# Side-chain swaps in an antibody Fv against a coil containing protein

The target is a coil containing protein from unclassified Caudoviricetes, possibly a single domain of it.

Target sequence: MGNLPRYHHKADREFIKTSVSKLPVHWRKQVIDAYSDKYKETLYSEPNENMRENRARHFANAWLRGYVKKYQERYLQKPANNG

Starting Fv, numbered sequentially along each chain: VH: EVQLQQSGPVLVKPGASVKISCKASGYLFSLYEMHWVRQSNGKSLEWIGRIDPIDGETSYKHNFKDKASLTVDKSSSTAYMELHSLTSEDSAVYYCARSPLDYWGQGTTLTVSS VL: QAVVTQESALTTSPGETVTLTCRSSTGAVASGYYANWVQEKPDHLFTGLIAGMRARLPGVPARFSGSLIGDKAALTITGAQTEDEAIYFCALANLDTAVFGGGTKLTVL

This is the structural model for those sequences.
């Protein structure tokens, strides 16, 4: 249960698990907690009750997708080319 | 425990530049944006800008675009703000604050005096 | 350029409920903007209370709540305590920028 955010949509569980699995193991709990915080903040900031869940899903998923992409670009070493 | 430890107070002459540091501990540095804010005369807060530590992307309030330069050092979990072409109007206490403004550094007093 | 307006000062008593407000010159909090509330206690001690309009941050006492009242963000302290005497700043933020209000000095007598 600690590998899913407290705040999230059920339909996004596979996306969240797959995305988080691309990150270093020791980062994953904090990333999951941050996802939850972003979902919650968006959910509580949206005044239109009918749009809250859609806005929260969009924001949190876009954030996580972007975070993982930036991690892969900035932290993963390319194979050494020291011929 | 989340902590943001800022560098000590600075006294400089007009025209100088200064670099203020903000060392983060107790959390994954790459995960949260860092905001910079100043407080003049112990009253109003002015947002200066923010930096995303994972890629160094910045955003500035328009009147600070030429005044401030934000950077990070991921290996030391430290955010930096360099302030340029200082005048007495820049005398203030400068803070770093983690998104969403939940944890704040202790402040760095900058005094620009002739 | 938005101006964020807060009451300059409010006085309450221990046990009373007090509401601080925060409004933007550009009208209602629009999609993509949210209010953050920050407490400043003596000697420049800043602590976040509320993010995303209504989300109480970890460790913040339950007497603090955030809401939207009409086109204003609001911070309500239900059952104020003497240690709540402080300056309260509202920041209206989106992903890229933030604008602070002038702060409300809360006195608890």
């Amino acid at each position: 249960m600690g590998n899913l955010p407290r705040y999230h949509h059920k339909a996004d569980r596979e996306f969240i698990k797959t995305s988080v699995s691309k990150l270093p193991v020791h980062w994953r709990k904090q990333v999951i907690d941050a996802y939850s915080d972003k979902y919650k903040e968006t959910l509580y900031s949206e005044p239109n009750e009918n749009m809250r869940e859609n806005r929260a899903r969009h924001f949190a998923n876009a954030w996580l997708r972007g975070y993982v992409k930036k991690y892969q670009e900035r932290y993963l070493q390319k194979p050494a080319n020291n011929g | 425990e989340v902590q943001l430890q800022q560098s000590g107070p600075v006294l400089v002459k007009p025209g100088a530049s200064v670099k203020i540091s903000c060392k983060a501990s107790g959390y994954l540095f790459s995960l949260y944006e860092m905001h910079w804010v100043r407080q003049s005369n112990g009253k109003s807060l002015e947002w200066i800008g923010r930096i995303d530590p994972i890629d160094g992307e910045t955003s500035y309030k328009h009147n600070f675009k030429d005044k401030a330069s934000l950077t990070v050092d991921k290996s030391s979990s430290t955010a930096y703000m360099e302030l340029h072409s200082l005048t007495s109007e820049d005398s203030a206490v400068y803070y770093c604050a983690r998104s969403p403004l939940d944890y704040w550094g202790q402040g760095t007093t900058l005094t620009v005096s002739s | 350029q938005a101006v964020v307006t807060q009451e300059s000062a409010l006085t309450t008593s221990p046990g009373e409920t007090v509401t601080l407000t925060c409004r933007s010159s550009t009208g209602a909090v629009a999609s993509g903007y949210y209010a953050n509330w920050v407490q400043e206690k003596p000697d420049h001690l800043f602590t976040g209370l509320i993010a995303g309009m209504r989300a109480r941050l970890p460790g913040v006492p339950a007497r603090f709540s955030g809401s939207l009242i009409g086109d204003k963000a609001a911070l309500t302290i239900t059952g104020a305590q003497t240690e709540d005497e402080a300056i309260y700043f509202c920041a209206l933020a989106n992903l890229d920028t933030a604008v602070f209000g002038g702060g409300t000095k809360l006195t608890v007598l």

All structures and binding effects described here are computed predictions, and none is a measurement.

## VH Ser30Thr

VH Ser30, in CDR-H1, hydrogen-bonds to target Tyr67. Replacing it with threonine is predicted to be helpful, and the variant becomes the working design. Threonine keeps the bond and also packs against Tyr67, probably through its extra methyl group.

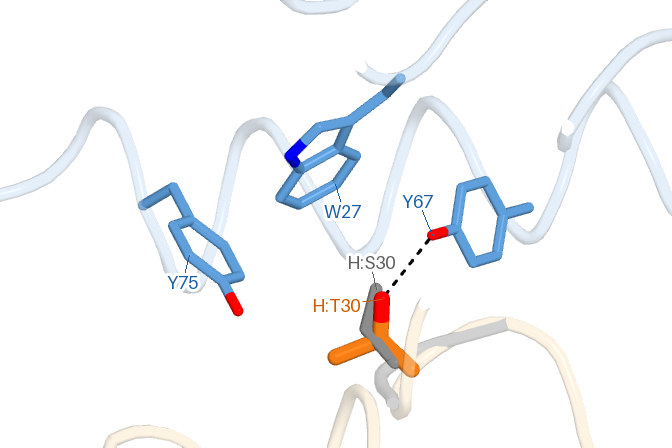
VH Ser30Thr with target Trp27, Tyr67 and Tyr75, showing the old side chain in gray, the new one in orange and target residues in blue. Dashes in these pictures mark polar contacts in a single prediction; the text goes by what most predictions agree on, which may be fewer bonds.

## VH Leu28Gly and VL Gly52Phe

VH Leu28, in CDR-H1, rests on target Trp27 and Gln30, and its backbone bonds to Gln30. VL Gly52, in CDR-L2, shares a main-chain hydrogen bond with target Ser45. With both swaps, predicted affinity is far lower, and the pair is dropped. No reliable binding arrangement emerges. Lost packing at VH 28 or crowding at VL 52 could be responsible.

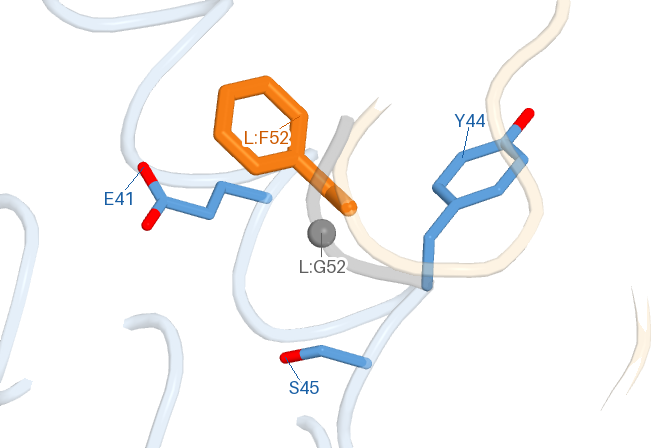
VL Gly52Phe with target Glu41, Tyr44 and Ser45.

## VH Asp52Glu

VH Asp52, in CDR-H2, forms a salt bridge with target Lys70. Glutamate is predicted to be harmless but no improvement, so aspartate stays. The bridge persists, suggesting that the flexible lysine accommodates either acid.

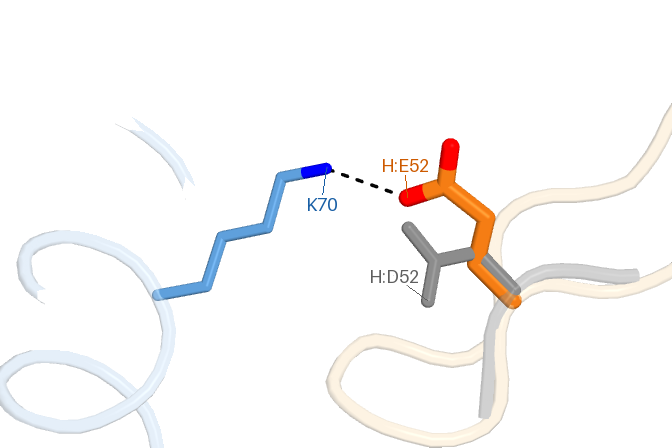
VH Asp52Glu with target Lys70.

## VH Asp55Glu

Also in CDR-H2, VH Asp55 lies against target Lys70 and pairs with its charge. This swap is predicted to be harmful and is not kept. Glutamate still touches Lys70 but loses the salt bridge and approaches target Glu73. The longer side chain probably carries its negative charge into a repulsive spot.

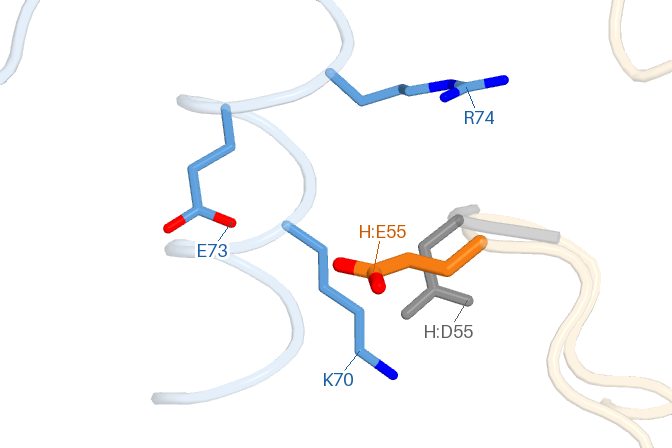
VH Asp55Glu with target Lys70, Glu73 and Arg74.

## VH Tyr27Leu and VH Leu31Ala

In CDR-H1, VH Tyr27 only grazes target Gln30, while VH Leu31 nestles among target Gln30, Val31, Ala34, Trp63 and Tyr67. Predicted affinity is lower for the double variant, which is set aside. VH Leu27 grazes Gln30 as before, but VH Ala31 scarcely reaches Ala34, Trp63 and Tyr67. Underfilling this largely hydrophobic patch is the likelier cause, although neither swap is tested alone.

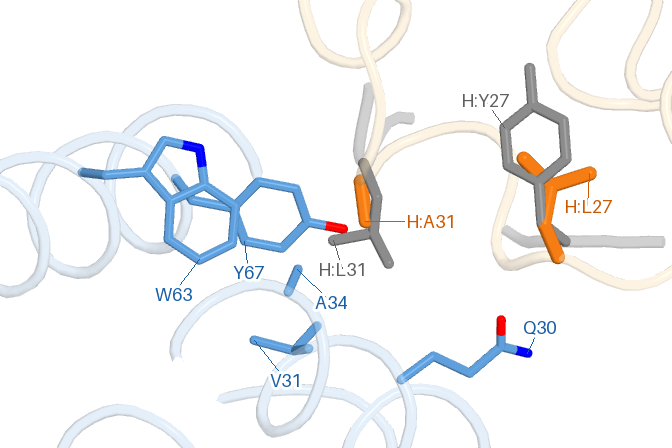
VH Leu31Ala and Tyr27Leu with target Gln30, Val31, Ala34, Trp63 and Tyr67.

## VH Leu28Phe

Here VH Leu28, which contacts target Trp27 and Gln30, alone becomes phenylalanine. The swap is predicted to be very harmful, and leucine remains. The complex cannot be modelled with confidence, perhaps because the broad, rigid ring does not fit where leucine sits.

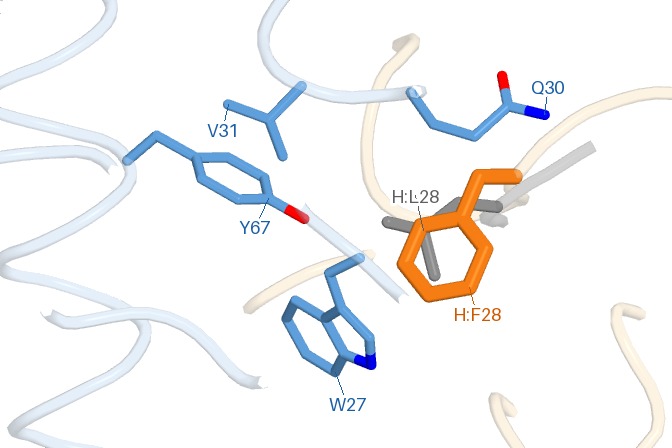
VH Leu28Phe with target Trp27, Gln30, Val31 and Tyr67.

## VL Ala55Ile

VL Ala55, in CDR-L2, touches target Tyr44. Isoleucine gives lower predicted affinity and is not adopted. It reaches target Lys40 and Glu41 as well as Tyr44, but the bond from VL Gly52 to target Ser45 no longer joins the two backbones. Branching so close to the main chain may distort the loop.

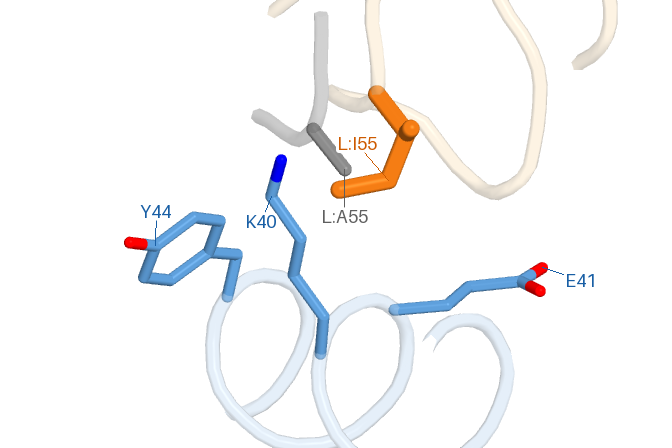
VL Ala55Ile with target Lys40, Glu41 and Tyr44.

## VL Tyr34Val

VL Tyr34, in CDR-L1, leans on target Ser45. Predicted affinity is about the same with valine, and the working design keeps tyrosine. Valine maintains the contact, which apparently needs no aromatic ring.

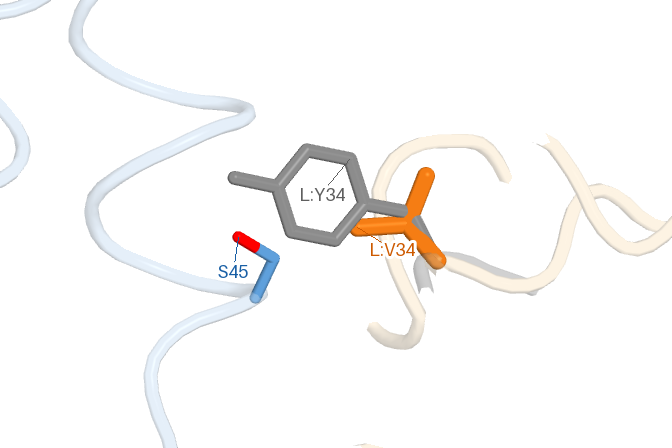
VL Tyr34Val with target Ser45.

## VL Ala55Leu

VL Ala55, against target Tyr44, next becomes leucine. Predicted affinity is higher, and this variant becomes the working design. Leucine covers target Lys40, Glu41 and Tyr44, while VH Tyr32 gains a hydrogen bond to target Asp37. Isoleucine touches the same residues, so shape probably makes the difference: leucine branches farther out and leaves the main-chain bond to target Ser45 intact.

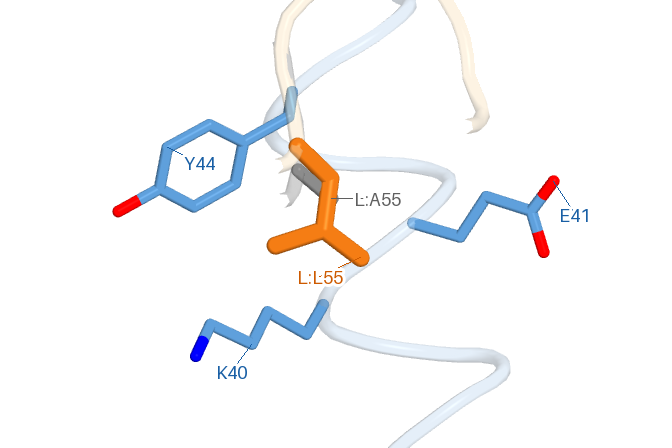
VL Ala55Leu with target Lys40, Glu41 and Tyr44.

## VL Asn94Thr

VL Asn94, in CDR-L3, makes no lasting contact with the target. The swap is predicted to be harmless, with no gain, and is left out. Threonine does not engage the target either, which likely explains the indifference.

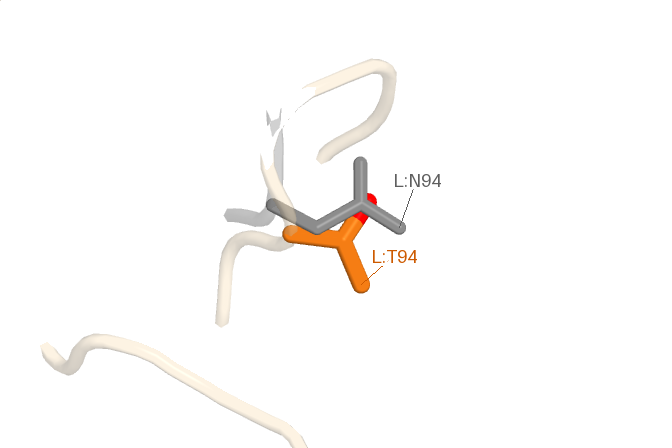
VL Asn94Thr, with no target residue near enough to draw.

## VH Leu28Glu and VL Arg54Thr

VH Leu28 sits against target Trp27 and Gln30. VL Arg54, in CDR-L2, lies on target Tyr44 and bonds to the backbone of Leu43 and Tyr44, though close to the like charge of target Arg52. Together the swaps are predicted to be severely harmful, and both are discarded. The model finds no dependable pose. A charge at a packing position and the loss of arginine's hydrogen bonds are both plausible causes.

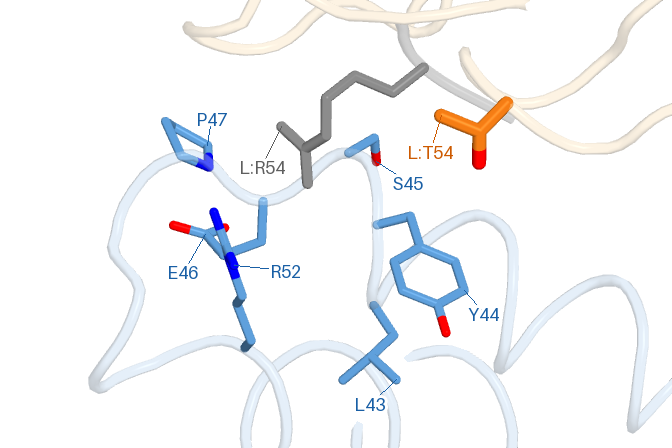
VL Arg54Thr with target Leu43, Tyr44, Ser45, Glu46, Pro47 and Arg52.

## VH Asp52Glu with VL Leu55 in place

VH Asp52, still paired with target Lys70, becomes glutamate in the updated working design. Predicted affinity is essentially unchanged, and aspartate is retained. The salt bridge again survives, while the bond from VH Tyr32 to target Asp37 disappears at no evident cost.

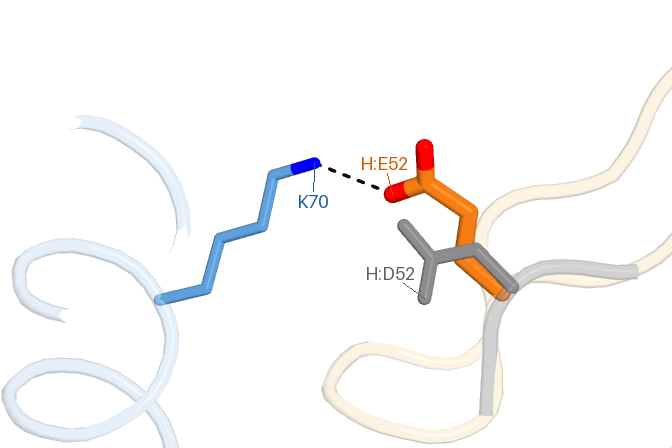
VH Asp52Glu with target Lys70.

## VL Ala35Val and VL Ala93Arg

Neither VL Ala35, in CDR-L1, nor VL Ala93, in CDR-L3, steadily contacts the target. Swapping both is predicted to be helpful, and the pair enters the working design. VL Arg93 forms a salt bridge with target Glu41, while VL Val35 remains out of contact. VL Tyr34 now also packs against target Glu41 and Thr42, and VL Ala30 meets target Pro47, although VL Arg54 loses its bond to target Leu43. The new charge pair is an attractive explanation, but valine may contribute by repositioning CDR-L1.

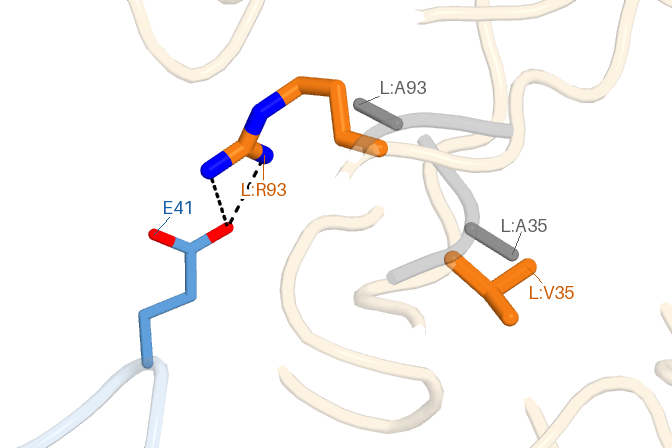
VL Ala93Arg and Ala35Val with target Glu41.

## VH Ile54Arg

VH Ile54, in CDR-H2, fits against target Tyr67, Lys70, Tyr71 and Tyr75. Arginine is predicted to be harmful and is not carried forward. It keeps only Tyr67 and Lys70, and a salt bridge from VH Glu57 to target Lys70 is lost. This aromatic patch with a positive edge probably prefers a compact hydrophobic group to another positive charge.

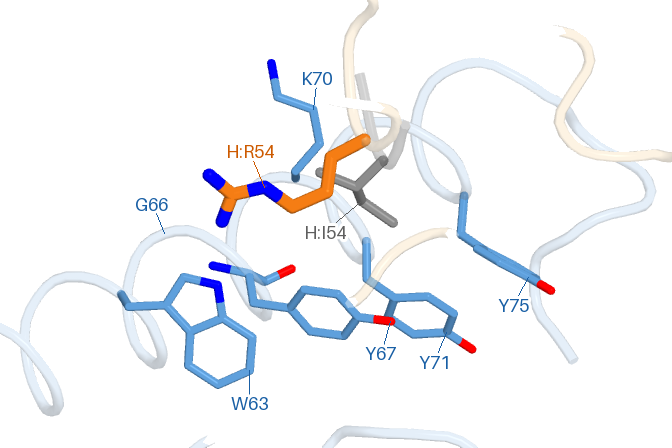
VH Ile54Arg with target Trp63, Tyr67, Lys70, Tyr71 and Tyr75.

## VH Asp55Ser

VH Asp55 now touches target Lys70 and Arg74, with a salt bridge to the former and a backbone hydrogen bond to the latter. Serine leaves predicted affinity about level, so aspartate stays. The Lys70 contact and the bond to Arg74 remain, but the bridge goes. VH Asp52 and Glu57 may satisfy Lys70 well enough, which suggests that glutamate's earlier penalty involves more than a missing bridge.

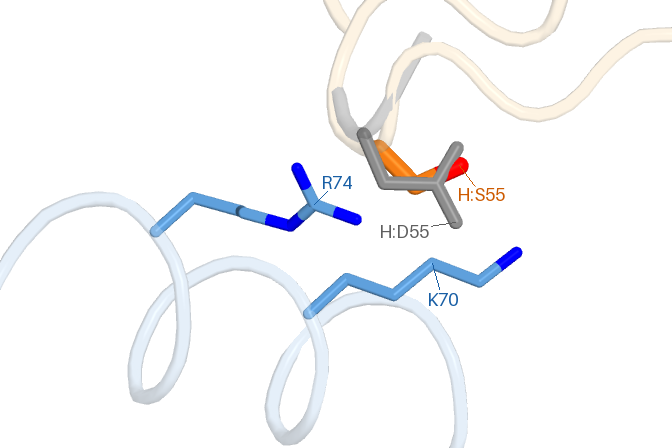
VH Asp55Ser with target Lys70 and Arg74.

## VH Leu28Ile

VH Leu28, beside target Trp27 and Gln30, is exchanged for its isomer. The swap is predicted to be harmless without helping, and the working design is unchanged. Isoleucine reproduces both the packing and the backbone bond, consistent with a site that suits aliphatic side chains of this size.

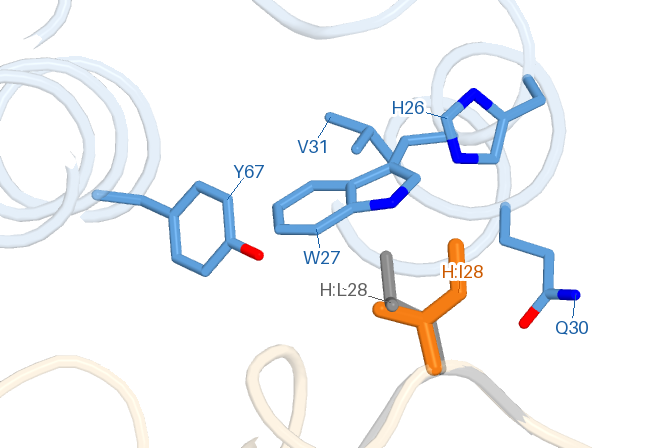
VH Leu28Ile with target His26, Trp27, Gln30, Val31 and Tyr67.

## VH Leu31Phe and VL Arg54Ile

VH Leu31 fills the patch formed by target Gln30, Val31, Ala34, Trp63 and Tyr67. VL Arg54 rests on target Tyr44 and bonds to the backbone of Tyr44 and Glu46. Predicted affinity is much lower with the two swaps, and neither is kept. VH Phe31 gains target Trp27 but loses Trp63, and VH Ile54 parts from target Tyr71. VL Ile54 still touches Tyr44 and removes the like-charge pairing with target Arg52, but forfeits the hydrogen bonds. Either an oversized ring or the missing bonds could explain the drop.

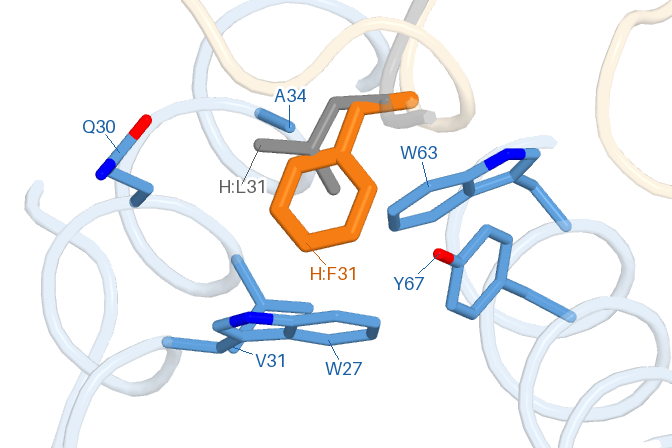
VH Leu31Phe with target Trp27, Gln30, Val31, Ala34, Trp63 and Tyr67.

## Final design and the target's preferences

The best design carries VH Ser30Thr with VL Ala35Val, Ala55Leu and Ala93Arg. Its predicted affinity is far higher than that of the starting Fv, and its interface is modelled with confidence.

Final sequence: VH: EVQLQQSGPVLVKPGASVKISCKASGYLFTLYEMHWVRQSNGKSLEWIGRIDPIDGETSYKHNFKDKASLTVDKSSSTAYMELHSLTSEDSAVYYCARSPLDYWGQGTTLTVSS VL: QAVVTQESALTTSPGETVTLTCRSSTGAVASGYYVNWVQEKPDHLFTGLIAGMRLRLPGVPARFSGSLIGDKAALTITGAQTEDEAIYFCALRNLDTAVFGGGTKLTVL

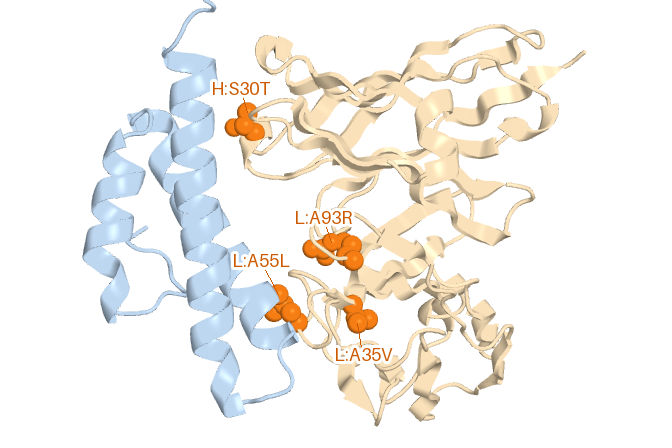
The whole final complex, with the target in pale blue, the binder in pale orange and side chains that differ from the start as orange spheres.

On VH, the predictions favor medium-sized aliphatic side chains against the target's aromatic helical surface: leucine or isoleucine at 28, leucine at 31 and isoleucine at 54. Threonine at VH 30 supplies both a hydrogen bond and packing to target Tyr67. Either acid at VH 52 serves target Lys70, while VH 55 does best with a short side chain, charged or not.

On VL, they favor leucine at 55 against target Lys40 and Tyr44, and Arg93 opposite target Glu41, introduced together with Val35. VL Gly52 and Arg54 bond to the target backbone around Tyr44 to Glu46 and seem worth preserving, though each is changed only alongside another swap. VL 34 and 94 tolerate the swaps tried.

The predictions argue against phenylalanine at VH 28, arginine at VH 54, glutamate at VH 55 and isoleucine at VL 55. On the weaker evidence of paired swaps, they also discourage glycine or glutamate at VH 28 and either shrinking or enlarging VH Leu31.